# Fitting a helical minibinder to a response regulator domain

A patch of hydrophobic side chains surrounded by charges sets a binder two tasks at once. It has to cover the oily part closely enough to exclude water, while leaving the charged groups either solvated or suitably paired. The site considered here, on a response regulatory domain-containing protein from Cytophagales, posed this problem with leucines, phenylalanines and prolines lying beside aspartates, lysines and an arginine.

The target sequence was: MSSKILIVEDDVVFCKLLTRFLSKNNFEVMDAQNGKDALELMDLNNFGQAILDYRLPDMNGVEILKKLKFKNPETKVLLITRFGDEEVAAEAKSAGADAFIAKPIDPDDLLKIIKSM

The starting design was a helical minibinder of 69 residues: MRKLSRGERRRESRRLYRILVEILKRFGLEDDFRRRVPVDDLERLRAAVKFLVEADDDVRRLYERLRRQ

The predicted pose of the binder on its target:
Amino acid sequence: MSSKILIVEDDVVFCKLLTRFLSKNNFEVMDAQNGKDALELMDLNNFGQAILDYRLPDMNGVEILKKLKFKNPETKVLLITRFGDEEVAAEAKSAGADAFIAKPIDPDDLLKIIKSM
Amino acid sequence: MRKLSRGERRRESRRLYRILVEILKRFGLEDDFRRRVPVDDLERLRAAVKFLVEADDDVRRLYERLRRQ
């Protein structure tokens, strides 16, 4: 079974730290810093899980969530939340986000969520 | 517990920023960090340190050494 995870996070420092952390925990990880690059990876790969920041520089993370679920309803999606985007967060819930985590992200909490999804 | 004064927060932010620069040099992320992360954002700096030290024992040991300087 594929354990490949897509990370989409515009903060390149944090994105690479997440990737490094999950890779050290034996997950296969691909990352993107914007929606366009994420969509290109989704065209070439099947992901069992995704970690999405819902605010991206070029599109809404909910758009990516919807496309992941359309491609494979079994893909589990963790949304990274931020203060002040209540309408977007509600849209993500209704679009089928499986879990939420707020910044600042605790690596142990993140790992527990990823392992349990 | 008593909140840090404005001066104490600024000193701690500068301290953590310098430590993170040293750590992130090892990952090739120094330039991205300097461009993206404000020196005065204590909470973001604390969160980054916390993530790094909890995620990697070698980083935790390096952090502890740099903190003592």

All structures and effects on binding described here were computed, and none was measured. In each round, a script made one or more substitutions in the current lead, meaning the best design up to that point, and the variant was compared with that lead.

## Round 1: Asp32 to Ser and Arg44 to His

Asp32, in the binder's second helix, rested against the target's Val12, while Arg44, in the third helix, formed a salt bridge with the target's Asp11. Replacing them with serine and histidine gave a predicted loss.

The variant could not be placed reliably on the target. Histidine is shorter than arginine and usually uncharged, so a lost salt bridge was a plausible cause, although the serine may have contributed too. The starting design remained the lead.

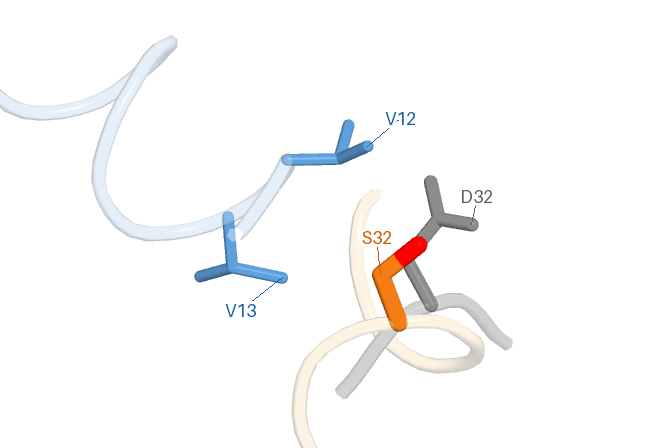
Binder Asp32 to Ser beside target Val12 and Val13, with the old side chain in gray, the new one in orange and target residues in blue. Throughout, dashed lines are the polar contacts of just the one model drawn; a bond that most other predictions lack is treated as absent in the text.

## Round 2: Phe51 to Leu and Leu52 to Met

Both substitutions fell in the binder's third helix. Phe51 lay among the target's Leu17, Leu18, Phe21, Ile105 and Pro107, and its neighbor Leu52 also touched target Leu17. By the score, the variant was about level with the current lead, and it was not kept.

Leu51 retained most of the ring's partners, giving up target Ile105 and adding Phe14, while Met52 still met Leu17. Elsewhere, binder Phe33 reached target Val13, and binder Arg36 gained a salt bridge to Asp10 and contact with Asp11. The new hydrophobic pair apparently covered the patch about as well as the old one.

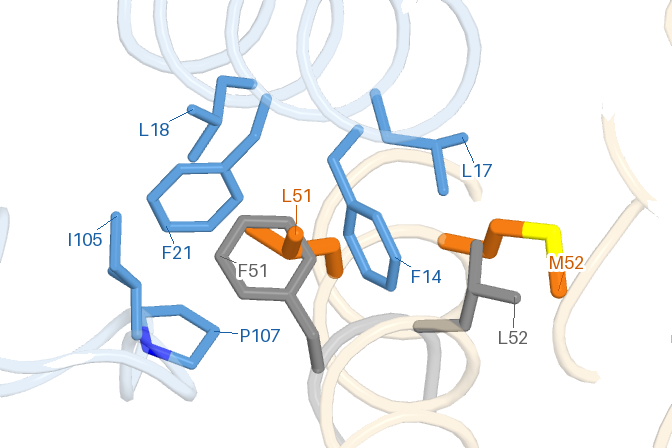
Binder Phe51 to Leu and Leu52 to Met, with target Phe14, Leu17, Leu18, Phe21, Ile105 and Pro107.

## Round 3: Ala47 to Met and Leu52 to Tyr

Ala47, in the binder's third helix, only grazed the target's Pro104, and binder Leu52 sat against target Leu17. With methionine and tyrosine in their places, the design was inferior by the score.

No dependable model of the complex emerged. Both new side chains were larger, which suggested crowding, but the effect could not be assigned to either one.

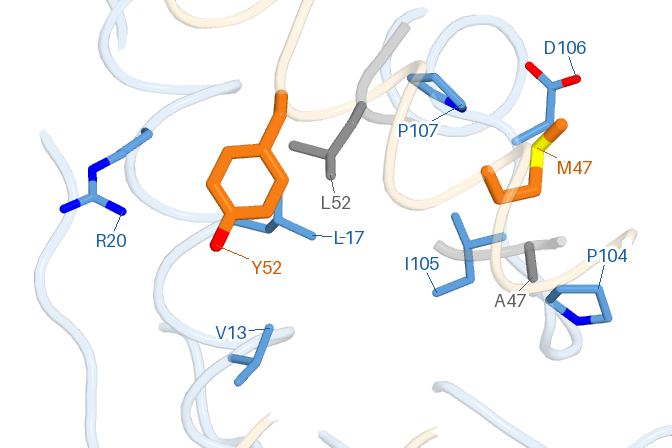
Binder Ala47 to Met and Leu52 to Tyr, with target residues including Leu17, Pro104 and Ile105.

## Round 4: Phe51 to Val

Here valine alone replaced binder Phe51, whose ring spanned the target surface from Leu17 and Phe21 to Ile105 and Pro107. The predicted loss was large.

The binder's position became uncertain. Valine probably reached too little of the hydrophobic patch, and its branching next to the backbone is also unfavorable in a helix. Leucine, tolerated alongside Met52 in round 2, is longer and better suited to helices.

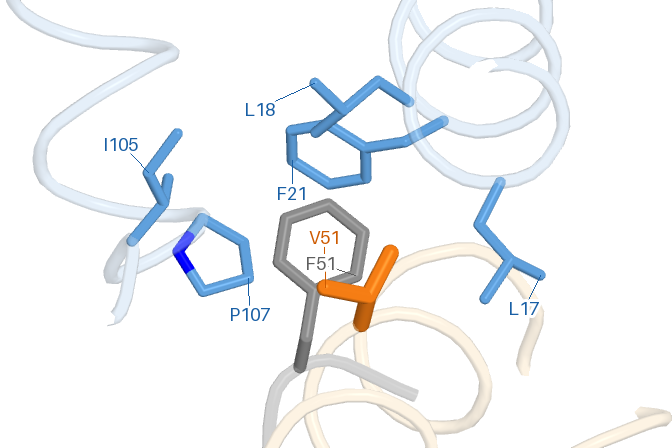
Binder Phe51 to Val among target Leu17, Leu18, Phe21, Ile105 and Pro107.

## Round 5: Phe27 to Trp and Asp32 to Trp

Phe27, in the binder's first helix, leaned on the target's Leu17 and Arg20, and binder Asp32 touched target Val12. Turning both into tryptophan produced a predicted loss.

The modelled arrangement was too doubtful to reveal new contacts. The bulky rings may have been hard to accommodate, though either substitution could have been responsible.

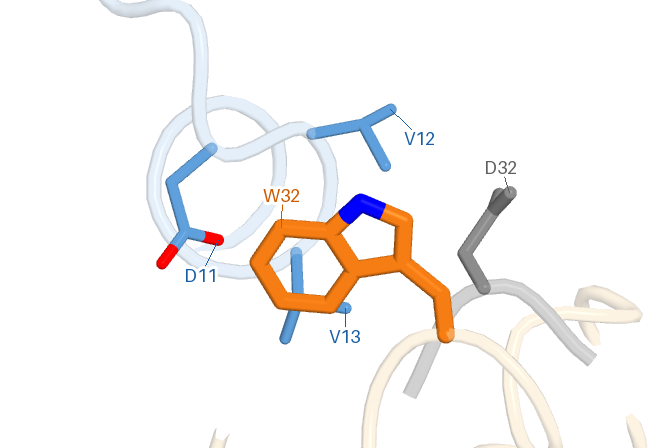
Binder Asp32 to Trp near target Asp11, Val12 and Val13.

## Round 6: Leu29 to Tyr

Leu29, in the binder's second helix, lay against the target's Lys16, a residue whose long carbon chain can offer a hydrophobic surface. The tyrosine variant proved inferior by the score.

It had no well-defined placement on the target. One reading was that a long, rigid ring with a polar tip fitted this spot less well than leucine.

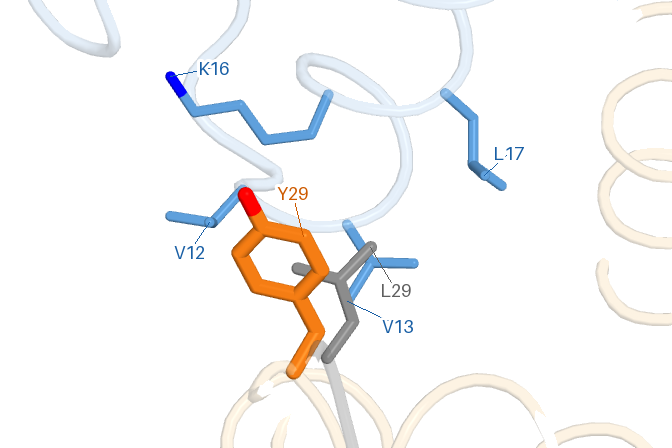
Binder Leu29 to Tyr with target Val12, Val13, Lys16 and Leu17.

## Round 7: Asp32 to Gly

This substitution removed the side chain of binder Asp32, which had been touching target Val12. A large predicted loss followed.

No trustworthy bound structure was obtained, and that modest contact hardly explained so large an effect. Glycine makes a backbone more flexible, so it may have loosened the binder's second helix.

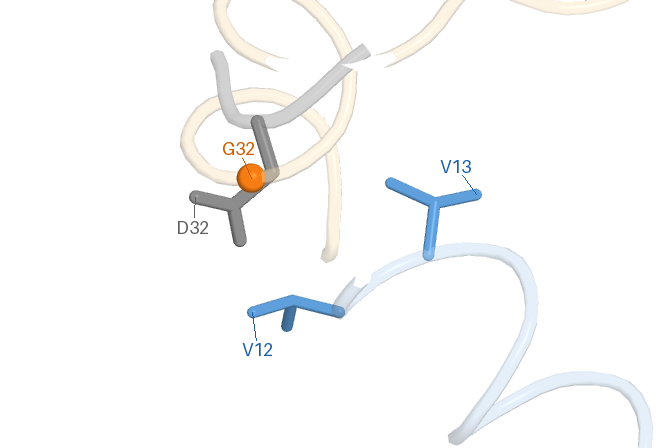
Binder Asp32 to Gly beside target Val12 and Val13.

## Round 8: Leu29 to Tyr and Phe51 to Lys

Tyrosine again replaced binder Leu29 next to target Lys16, while lysine replaced binder Phe51 in the hydrophobic patch around target Leu17, Leu18 and Ile105. By the score, this variant was far inferior to the current lead.

How it would sit on the target was unresolved. Since Tyr29 alone had cost less, the lysine probably added to the damage. Burying a charge among nonpolar side chains strips away its water without supplying a partner.

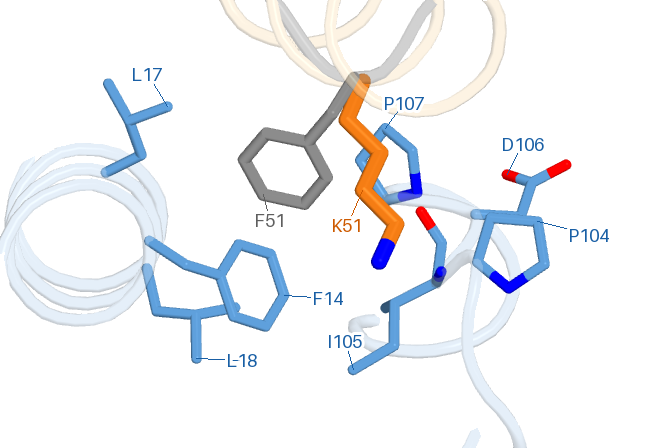
Binder Phe51 to Lys, overlaid on the earlier design's pose, with target residues including Phe14, Leu17, Leu18, Ile105 and Pro107.

## Round 9: Leu24 to Pro

Leu24, in the binder's first helix, made only glancing contact with the target's Val13 and Leu17. Proline there brought a large predicted loss.

The complex could not be modelled with confidence. Damage to the fold seemed a likelier cause than the loss of such light contacts, because proline lacks the backbone hydrogen that a helix needs for its hydrogen bonds.

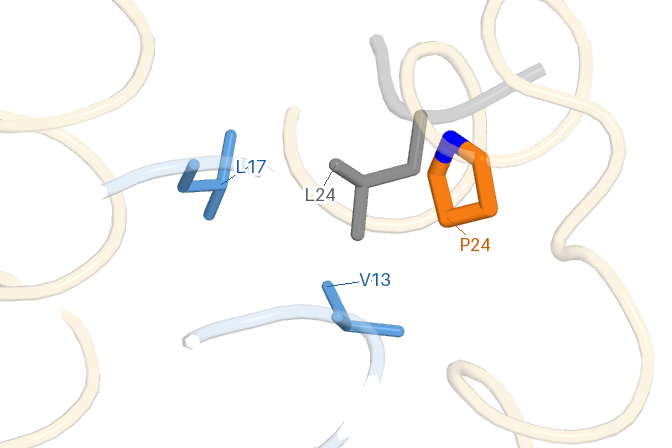
Binder Leu24 to Pro near target Val13 and Leu17.

## Round 10: Ala55 to Met

At the end of the binder's third helix, Ala55 sat against the target's Phe21. Lengthening it to methionine left the design inferior by the score.

The prediction did not settle on a reliable binding mode. Where an alanine already reaches the target there may be little spare room, so methionine could have held the surfaces apart.

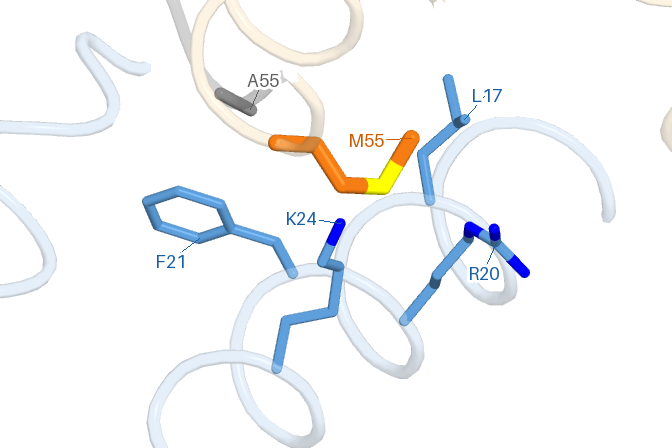
Binder Ala55 to Met with target Leu17, Arg20, Phe21 and Lys24.

## Round 11: Phe27 to Tyr and Phe51 to Ile

Binder Phe27, against target Leu17 and Arg20, became tyrosine, and binder Phe51, in the hydrophobic patch, became isoleucine. Together they amounted to a predicted loss.

The new contacts could not be established. Isoleucine branches next to the backbone as valine does and may have shared its drawbacks, but the hydroxyl added at position 27 could also have mattered. The starting design was still the lead.

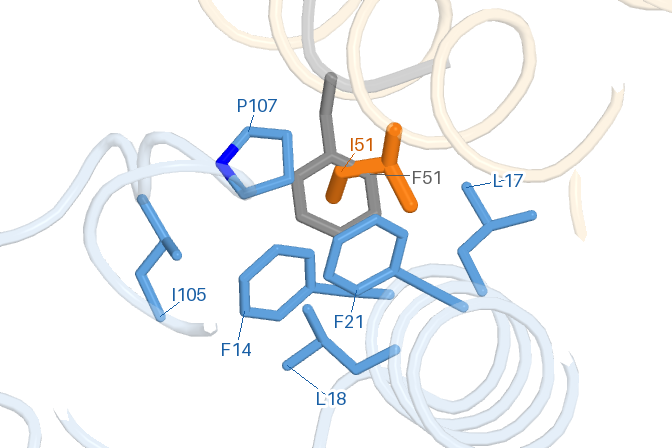
Binder Phe51 to Ile among target Phe14, Leu17, Leu18, Phe21, Ile105 and Pro107.

## Round 12: Ala47 to Ser

Binder Ala47 lay at the edge of contact with Pro104, in a target loop, and serine added a hydroxyl to it. The variant was far superior by the score and became the current lead.

Ser47 formed a hydrogen bond to the backbone of target Ile105. Other contacts appeared as well, between binder Phe33 and target Val13, binder Arg36 and target Asp11, and binder Ala55 and target Lys24. Loops often leave backbone groups available for hydrogen bonding, and serine can reach one with little added bulk, unlike the methionine of round 3. That bond plausibly helped seat the rest of the interface.

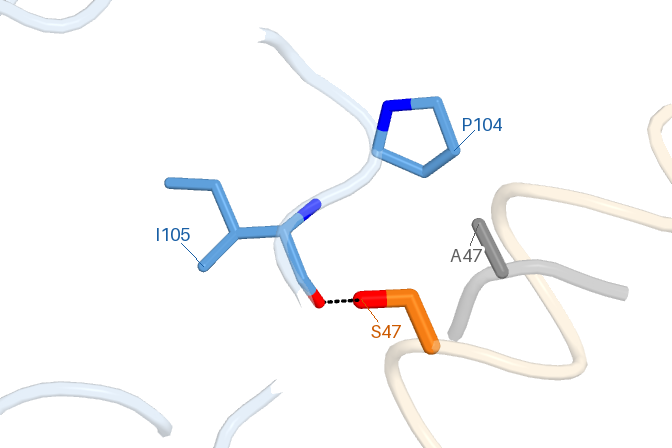
Binder Ala47 to Ser beside target Pro104 and Ile105.

## Round 13: Phe27 to Met and Glu54 to Leu

In the Ser47 lead, binder Phe27 rested on target Arg20. Glu54, in the binder's third helix, touched target Pro107 but placed its negative charge near the target's Asp108. Changing them to methionine and leucine gave a predicted gain, and both were carried forward with Ser47.

Met27 lay against the target's Lys16 and Arg20, and Leu54 against its Phe21 and Pro107. Binder Leu24 now met target Val13, and binder Arg36 formed a salt bridge with target Asp10, while binder Ala55 and Asp56 lost their interactions with target Lys24. Leucine probably relieved charge repulsion and covered more hydrophobic surface, and flexible methionine may have suited the long basic side chains. Neither was tested alone, so the gain belonged to the pair.

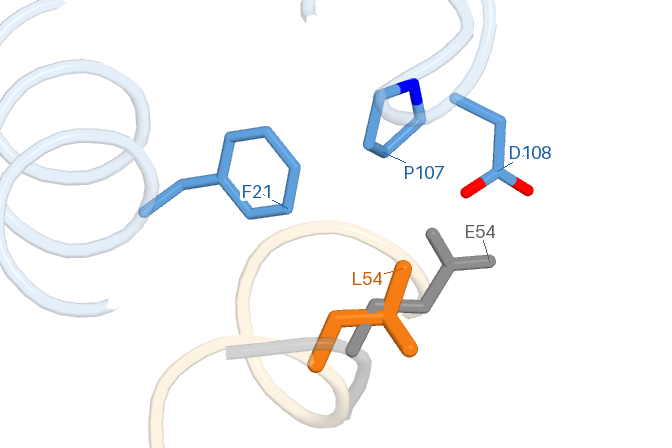
Binder Glu54 to Leu with target Phe21, Pro107 and Asp108.

## Round 14: Ser5 to Asn

Ser5, in a loop near the binder's amino terminus, had no consistent contact with the target. With asparagine there, the score was essentially unchanged, and the current lead stayed.

Asn5 found no lasting partner either, as might be expected for a swap of small polar residues outside the interface.

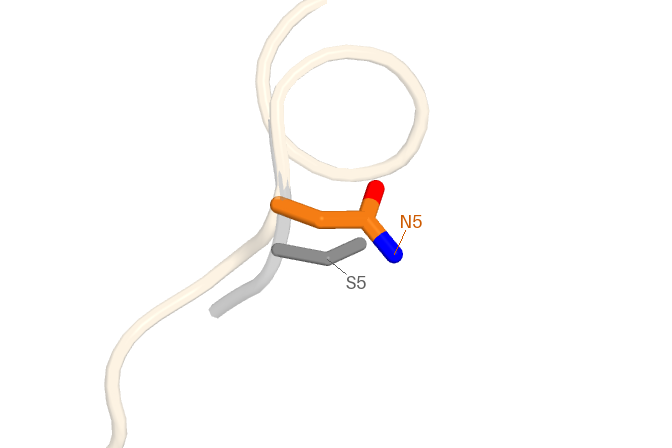
Binder Ser5 to Asn, with no target residue near enough to be drawn.

## Round 15: Asp31 to Glu and Glu43 to Asp

Asp31, in the binder's second helix, did not steadily engage the target, and Glu43, in the third, merely brushed target Pro104. Exchanging each acid for the other brought neither a clear predicted gain nor a loss, and the pair was set aside.

Glu31 remained out of regular contact, and Asp43 still skimmed Pro104. With both charges preserved, side-chain length apparently mattered little here.

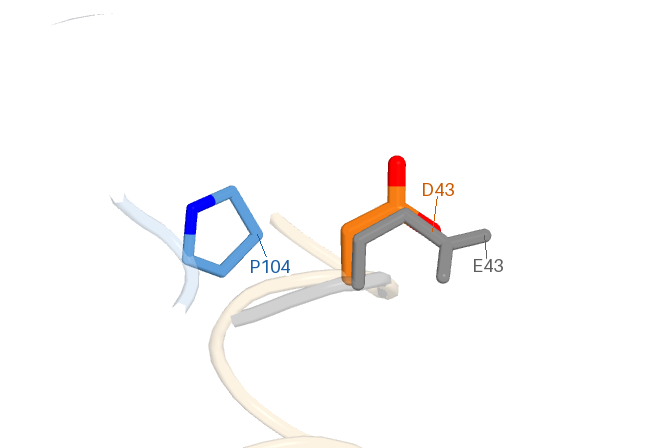
Binder Glu43 to Asp near target Pro104.

## Round 16: Arg10 to Ile and Val59 to Ile

Arg10, in the binder's first helix, lacked a stable target contact, while Val59, in the fourth, just reached target Arg20. Isoleucine at both positions roughly tied with the current lead by the score and was not adopted.

Ile10 gained no partner, and Ile59 touched Arg20 just as lightly. Both positions were probably too peripheral for these substitutions to register.

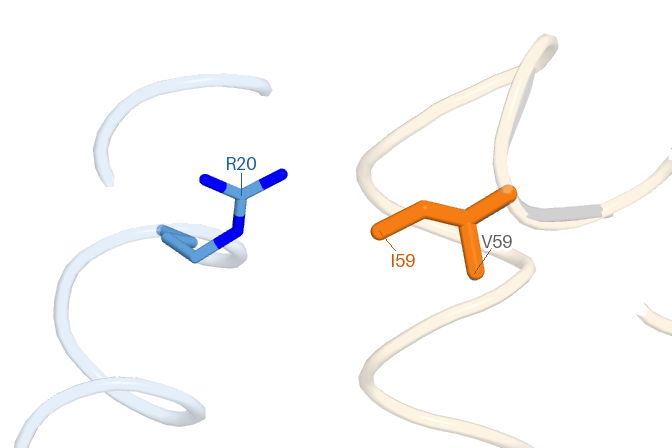
Binder Val59 to Ile near target Arg20.

## The resulting design

The best design overall came from round 13 and combined Ala47 to Ser, Phe27 to Met and Glu54 to Leu. It was far superior to the starting design by the score, and its interface was predicted with confidence.

Its sequence was: MRKLSRGERRRESRRLYRILVEILKRMGLEDDFRRRVPVDDLERLRSAVKFLVLADDDVRRLYERLRRQ

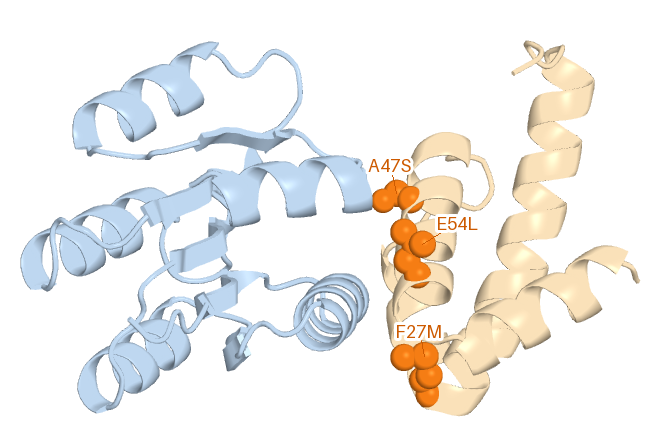
The whole final complex, with the target in pale blue, the binder in pale orange and the side chains that differ from the start as orange spheres.

## What this target wants from a binder

The predictions favored a sizeable hydrophobic side chain at binder position 51, where phenylalanine met the target's Phe14, Leu17, Leu18, Phe21, Ile105, Pro107 and Leu110. Leucine was tolerated there in combination with Met52. Around this center, the favored binder had leucines at 52 and 54, a small alanine at 55, and a serine at 47 to hydrogen bond with the target backbone at Ile105.

Along the target's Val13, Lys16 and Arg20, the preferred model used the binder's nonaromatic Leu24, Met27 and Leu29, although Met27 was only assessed together with Leu54. Opposite charges lined the rim: binder Arg36 and Arg44 paired with target Asp10 and Asp11, binder Lys50 with target Asp106 and Asp108, and binder Asp56 with target Arg20. None of those charged binder residues was changed on its own.

In the binder, the predictions disfavored valine at 51, tyrosine at 29, methionine at 55, and the helix breakers proline at 24 and glycine at 32. On the less direct evidence of paired substitutions, they also argued against a charge at 51 and an acid at 54, close to the target's Asp108.